Researcher: The target is an arsenate reductase from Actinomycetes, or possibly one domain of it, and the binder is a 79-residue minibinder.

Target: MTVPEDWAPDACTLPTSDRPLRVAEFDELFTFVVRADRRAPTLLELVLRRIVEAPARDLARRENECCSFFTFQFEPLGDDVVMHIGVPPEQVGVLDALEARAARQ

Starting binder: SLEEVYRQLLAAFREKLLGPQARKLESIYEYARRQMRRARRRGDRERERRVRREFGEALRKMIRRHGIELPEEVLEALQ

Predicted starting complex, target first:
Amino acid sequence: MTVPEDWAPDACTLPTSDRPLRVAEFDELFTFVVRADRRAPTLLELVLRRIVEAPARDLARRENECCSFFTFQFEPLGDDVVMHIGVPPEQVGVLDALEARAARQ
Amino acid sequence: SLEEVYRQLLAAFREKLLGPQARKLESIYEYARRQMRRARRRGDRERERRVRREFGEALRKMIRRHGIELPEEVLEALQ
Repeated sequence: MTVPEDWAPDACTLPTSDRPLRVAEFDELFTFVVRADRRAPTLLELVLRRIVEAPARDLARRENECCSFFTFQFEPLGDDVVMHIGVPPEQVGVLDALEARAARQ
Repeated sequence: SLEEVYRQLLAAFREKLLGPQARKLESIYEYARRQMRRARRRGDRERERRVRREFGEALRKMIRRHGIELPEEVLEALQ
């Protein structure tokens, strides 16, 4: 069985039972991604429709509560918003997993 | 109307105990409503139509992703 929470590292404090739900929230958000750009091994940028900016910011905030190593920033881009996702070098694998999931949507 | 689709989708999420999805849907609706109202005040009909289209697309995506079944006559608003 492929488990959706495989992208979540052991460093995250999210209870195991909640991990599949959190992964599903990101997958749904990813259906609104216009473009994904890997700017660096530690920096992923997702261009999203602005209509989902509020839920994206809420999800980012909640993710930071359990996975403090993420840096989330939001930048307006006309009718879109750019979600900047940063990680320290030891968490590049997490970002790889997020990028792969975003591409699958 | 898209508002009828919204109301029935929201009710379906609540019936299925999908609280996070319901909250997400509410925030999407509030954004769309504010932007359409703002566009109408400015006489910007092109922006109003675009926001309405994006809202319809968001509703359609959420309905499809969560397997929500709505009456066919209601779904016609998403055409």

What is the site like?

Modeller: The target offers an acidic helical stretch with Glu25, Asp27 and Glu28, beside nonpolar Phe32, Ile51, Val52 and Pro55. Arg49 and Asp79 add charges nearby. The binder meets this surface with its second and third helices. All structures and outcomes here are computed predictions, not laboratory measurements.

Researcher: True or false: Arg65His would boost the binder's affinity.

Modeller: True, predicted affinity goes up. Arg65, in the binder's third helix, lies against the target's Asp27 and Glu28. Histidine keeps both contacts and adds a hydrogen bond to the backbone of target Ala24. A compact polar ring may fit here better than a long, flexible chain. This mutant becomes the current lead.

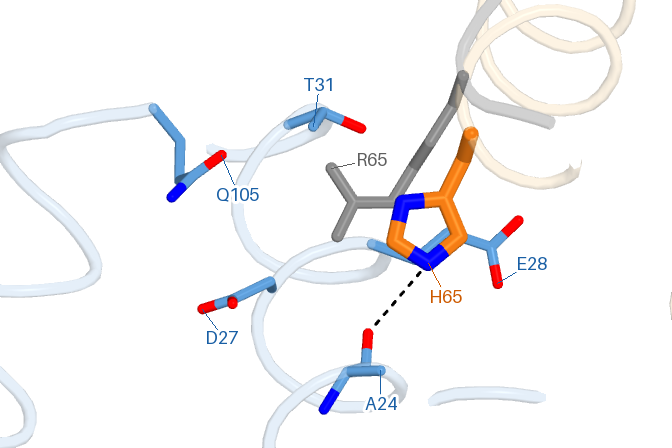
Arg65His near target Ala24, Asp27, Glu28 and Thr31, with the old side chain gray, the new one orange and target residues blue. These views use one predicted model apiece and draw its polar contacts as dashes; the discussion ignores those that don't recur across predictions.

Researcher: How do His65Arg and His66Arg together alter the interaction?

Modeller: It is greatly diminished in the prediction, so the current lead stays. Binder His65 hydrogen-bonds to target Ala24, and binder His66 to target Glu28. With two arginines the model finds no reliable placement, leaving no new contacts to interpret. Evidently, adding positive charge opposite an acidic patch is not enough.

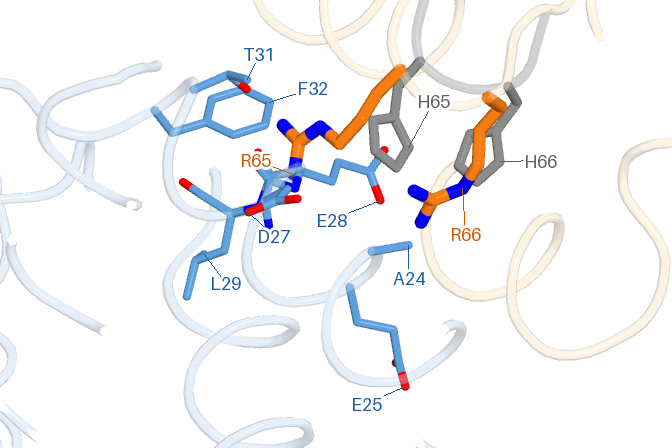
His65Arg and His66Arg, laid onto the earlier pose, near target Ala24, Asp27 and Glu28.

Researcher: If you tried Lys24Met with Glu54Leu, what would you anticipate?

Modeller: An improvement in predicted binding. Lys24, in the binder's second helix, forms a salt bridge with target Glu25 but sits near the like charge of target Arg62. Methionine gives up both and nestles against the target's Glu28, Leu29, Phe32, Val52 and Pro55, a largely nonpolar surface. In the third helix, Glu54 only grazes target Arg49 and Ile51, whereas leucine rests against target Asp79. Either change could be responsible, and both enter the current lead.

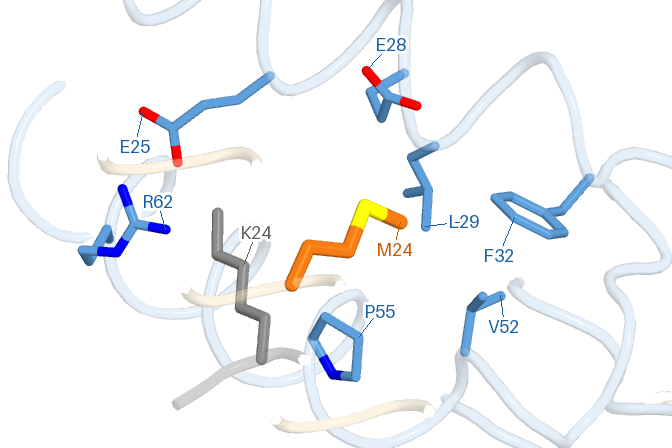
Lys24Met among target Glu25, Glu28, Leu29, Phe32, Val52, Pro55 and Arg62.

Researcher: What consequence do Arg38Lys and Glu76Ala have?

Modeller: Modelled binding becomes weaker, and neither is kept. These positions, in the binder's second and fourth helices, make no lasting contact with the target before or after. Binder Arg50 gains contact with target Asp79, but the contacts don't explain the decline.

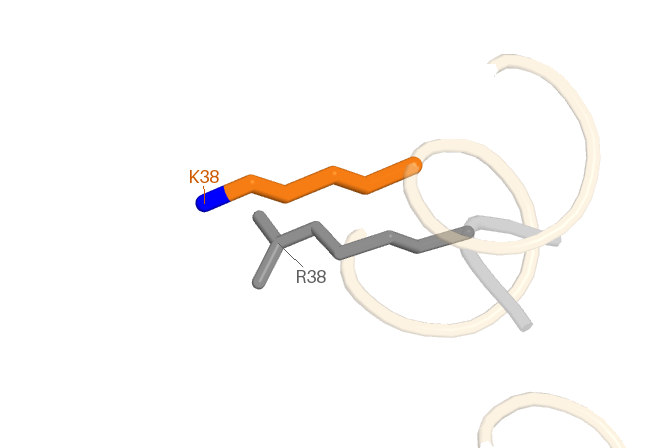
Arg38Lys, with no target residue close enough to be drawn.

Researcher: Would a mutant with Phe13Leu, Lys16Arg and His66Asn beat the current lead?

Modeller: Most likely yes, as it is predicted to bind better. Positions 13 and 16, in the binder's first helix, have no stable target contact in either form. Asn66 keeps histidine's hydrogen bond to target Glu28, with less packing. Elsewhere, binder Gln21 gains contact with target Glu28 and binder His65 with target Asp27, while binder Met24 loses target Phe32 and Val52. The helices may settle a little differently, but no single change can take the credit. All three are carried forward.

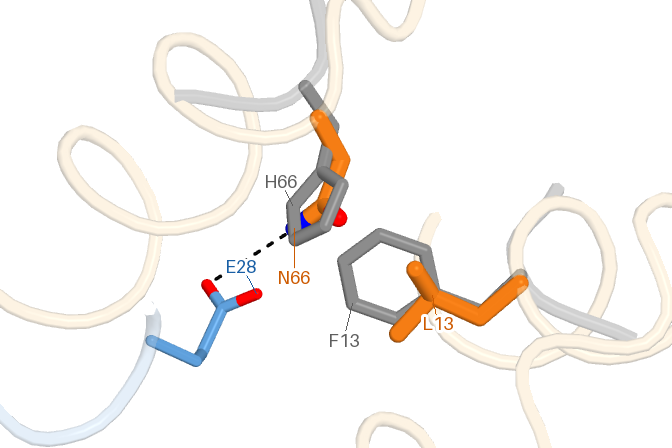
His66Asn and Phe13Leu, with target Glu28.

Researcher: True or false: Met24Val, Leu54Gln and Glu57Arg would raise affinity.

Modeller: False; predicted affinity goes down, and the current lead stands. The shorter valine still touches target Glu28 and Leu29 but no longer reaches Pro55. Glutamine only brushes target Ile51 and Asp79, where leucine sat against Asp79. Reversing the charge at binder position 57 removes its salt bridge to target Arg49, and binder Arg47 also loses its bridge to Asp79. Any of these losses could contribute.

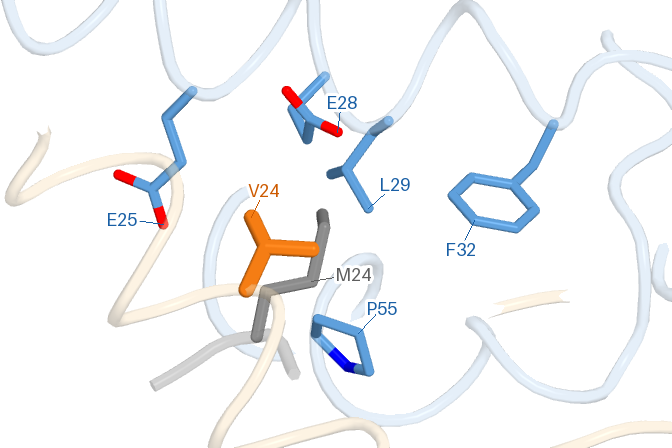
Met24Val near target Glu28, Leu29, Phe32 and Pro55.

Researcher: How do Glu57Lys and Ala58Val alter the interaction?

Modeller: It is diminished in the model, so both are dropped. Lysine cannot pair with target Arg49 as glutamate does. Next door in the third helix, valine keeps alanine's contact with target Phe32 and adds Ile51, yet binder Met24, Ser27 and Leu54 each lose a contact. The missing salt bridge may be the cost, or the extra bulk may nudge the helices.

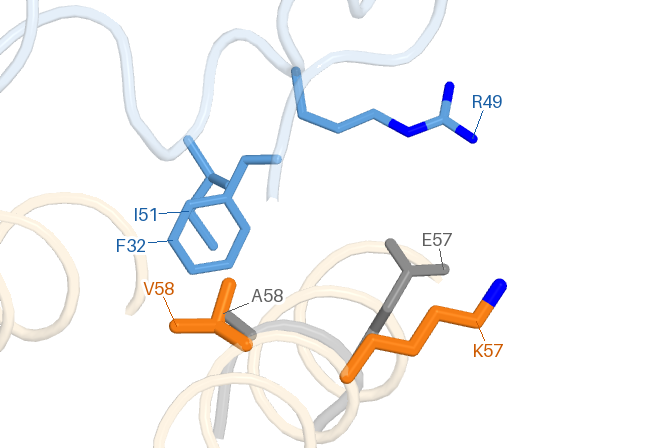
Ala58Val and Glu57Lys near target Phe32, Arg49 and Ile51.

Researcher: What would you anticipate from Pro20Glu, Ser27Ala and Arg50Leu?

Modeller: Essentially no change in predicted binding, so the current lead stays. In the binder's second helix, Glu20 touches target Glu25 as proline did, now with a like charge, but forms a salt bridge to target Arg62. Ala27 keeps serine's contact with target Pro55. Leu50, in the third helix, gives up arginine's bridge to target Asp79, while binder Arg23 gains one to target Asp58. Gains and losses may cancel.

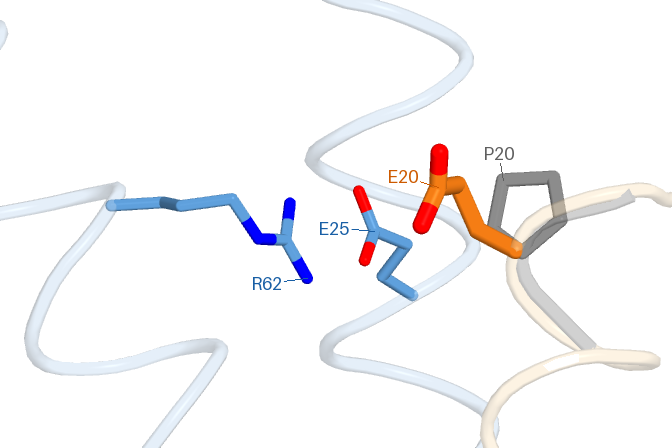
Pro20Glu with target Glu25 and Arg62.

Researcher: What consequence do Arg23Gln, Ser27Glu and His65Ile have?

Modeller: Predicted binding becomes much weaker, and none is retained. Binder Gln23 just skims target Asp58, where arginine had no firm contact. Binder Glu27 brings a charge against the target's nonpolar Ala54 and Pro55. Isoleucine at 65 keeps target Asp27 and Glu28 but loses histidine's contact with Thr31, and its side chain cannot hydrogen-bond. Both of these last two changes look like chemical mismatches, though their effects aren't separated.

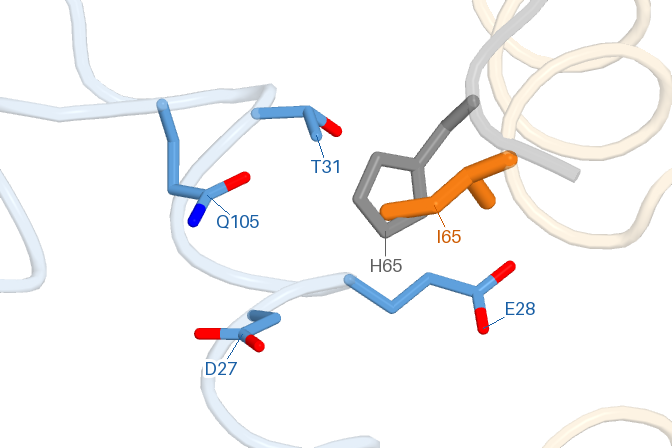
His65Ile near target Asp27, Glu28 and Thr31.

Researcher: Would Met24Lys, His65Tyr and Glu76Arg together beat the current lead?

Modeller: Probably not; the prediction has that mutant falling far short, with no dependable docking. It replaces binder Met24, which lies on target Glu28, Leu29 and Pro55, with a charged residue, and His65 with a larger ring. Binder Glu76 had no regular target contact to lose. I suspect the two interface changes, but have no new contacts to judge by.

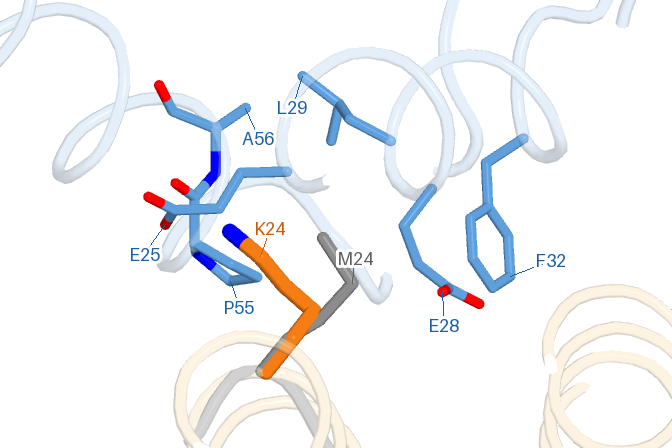
Met24Lys, laid onto the earlier pose, near target Glu28, Leu29 and Pro55.

Researcher: True or false: His65Pro would boost affinity.

Modeller: False; computed affinity drops sharply, and histidine stays. Proline loses the contacts with target Asp27, Glu28 and Thr31. It also lacks the backbone hydrogen-bond donor a helix needs, so it may distort the binder's third helix. That would fit the contacts lost along it by Leu54, Phe55 and Met62.

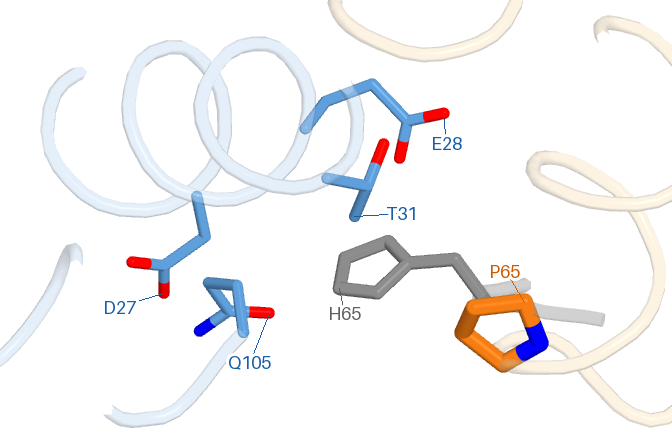
His65Pro near target Asp27, Glu28 and Thr31.

Researcher: How do Glu4Arg and His65Ile alter the interaction?

Modeller: The predicted interaction is greatly diminished, so the current lead holds. Position 4, in the binder's first helix, makes no sustained target contact either way. Isoleucine touches target Glu28 and Thr31 but loses Asp27, and binder Met62 loses Glu28. Both mutants with Ile65 fare badly, which suggests that a branched, nonpolar side chain suits this acidic patch poorly, although neither tests it alone.

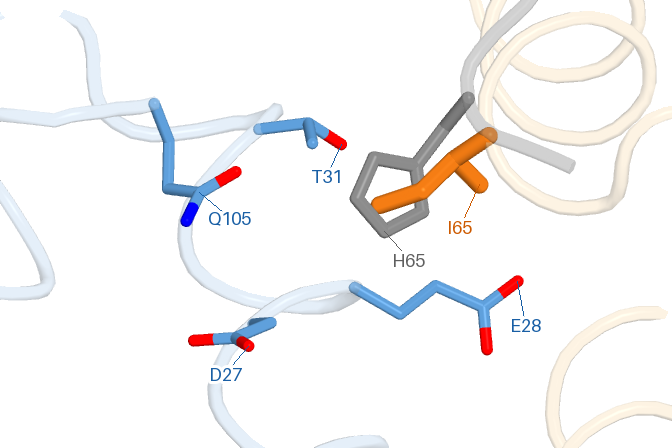
His65Ile beside target Asp27, Glu28 and Thr31.

Researcher: If you tried Arg50Leu, Glu57Ala and Ala58Met, what would you expect?

Modeller: A steep decline in predicted binding, with no trustworthy arrangement of the complex, so none is adopted. The changes remove the binder side chains that bridge to target Asp79 and Arg49, and put a long chain where alanine meets target Phe32. Arg50Leu was tolerated in another combination, so the loss of Glu57 or crowding at 58 seems the likelier cause.

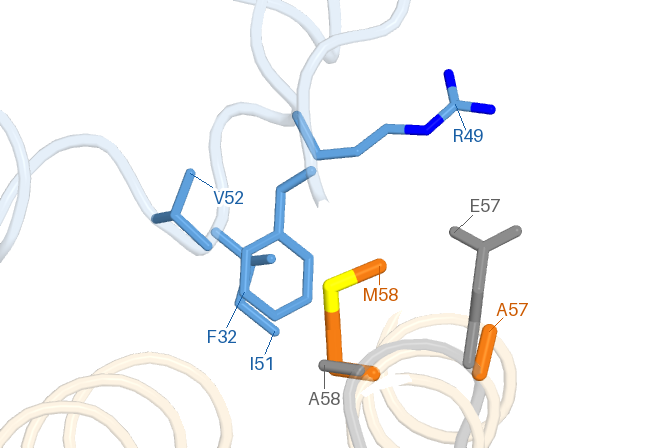
Ala58Met and Glu57Ala near target Phe32, Arg49, Ile51 and Val52.

Researcher: What consequence does Asn66His have?

Modeller: Practically none; predicted binding is about the same, and asparagine stays. Both side chains hydrogen-bond to target Glu28, and histidine's extra packing there brings no evident benefit. This suggests that the earlier gain involving His66Asn owed more to the accompanying changes in the binder's first helix.

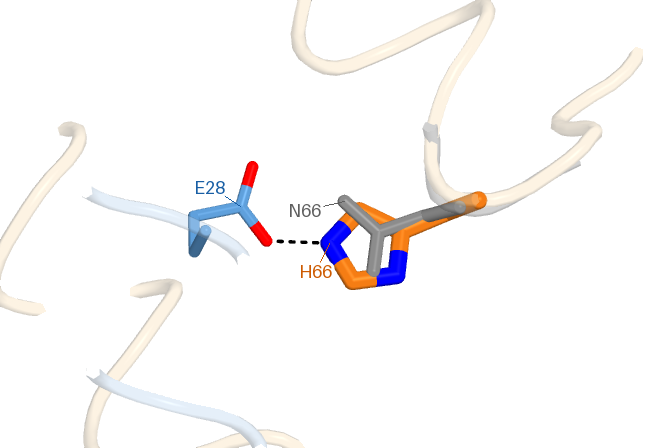
Asn66His with target Glu28.

Researcher: Would Ser27His, Glu57Arg and Asn66His together beat the current lead?

Modeller: Probably not; they are predicted to fall far short. Binder His66 keeps the bond to target Glu28 and is neutral alone, which points toward the other two. Binder His27 adds contact with target Ala54 to that with Pro55, but may be too bulky, while Arg57 again forfeits the salt bridge to target Arg49. Binder Leu54 and His65 also lose contacts with target Asp79 and Asp27, respectively.

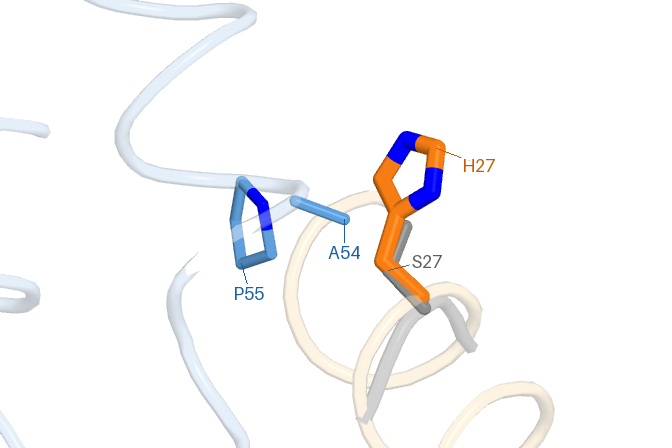
Ser27His near target Ala54 and Pro55.

Researcher: True or false: Phe55Met would increase affinity.

Modeller: False; predicted affinity falls, and phenylalanine stays. Its ring, in the binder's third helix, rests on target Ile51, which methionine hardly reaches. Binder Ile28 gains contact with target Phe32, apparently not enough to compensate. A broad, rigid ring probably covers this nonpolar spot better than a flexible chain.

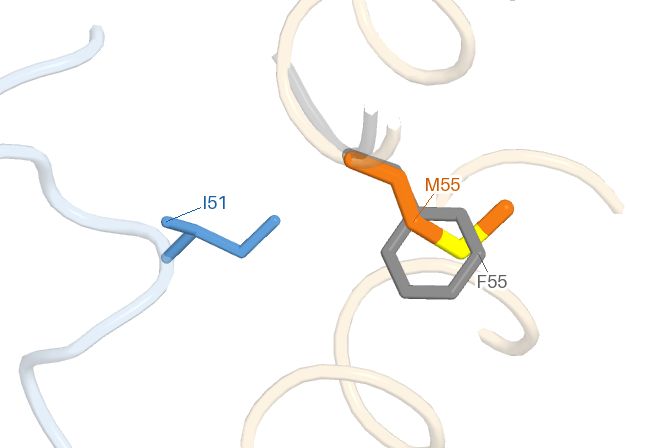
Phe55Met with target Ile51.

Researcher: Which design comes out best overall?

Modeller: The one carrying Phe13Leu, Lys16Arg, Lys24Met, Glu54Leu, Arg65His and His66Asn. It is predicted to bind far better than the start, with a confidently modelled interface.

Final binder: SLEEVYRQLLAALRERLLGPQARMLESIYEYARRQMRRARRRGDRERERRVRRLFGEALRKMIRHNGIELPEEVLEALQ

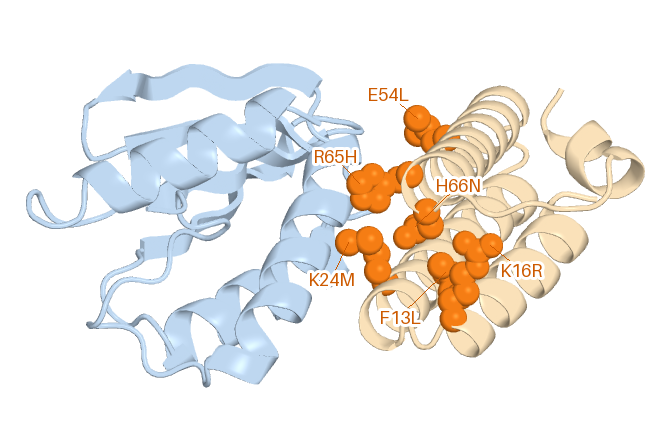
The whole final complex, with the target pale blue, the binder pale orange and side chains that differ from the start as orange spheres.

Researcher: So what does this target want from a binder?

Modeller: The predictions favor a nonpolar centre with well-fitted polar edges. In the centre, binder Met24 reaches target Leu29 and Pro55, and binder Phe55 covers target Ile51 alongside Ile28 and Tyr31, which were never varied. Small residues seem preferable at binder position 27, facing target Pro55, and at 58, facing target Phe32.

At the acidic edge, they favor histidine at binder position 65 and asparagine or histidine at 66 to hydrogen-bond with target Glu28. At the other edge, binder Arg47, Arg50 and Leu54 meet target Asp79, though Arg50 can be replaced in some settings. Binder Glu57 pairs with target Arg49, and every mutant lacking it does worse, albeit always with other changes.

The predictions argue against proline or isoleucine at 65, paired arginines at 65 and 66, a short or charged residue at 24, positive charge at 57, and added bulk at 27 or 58. Apart from proline, those warnings rest on combined changes and are less certain.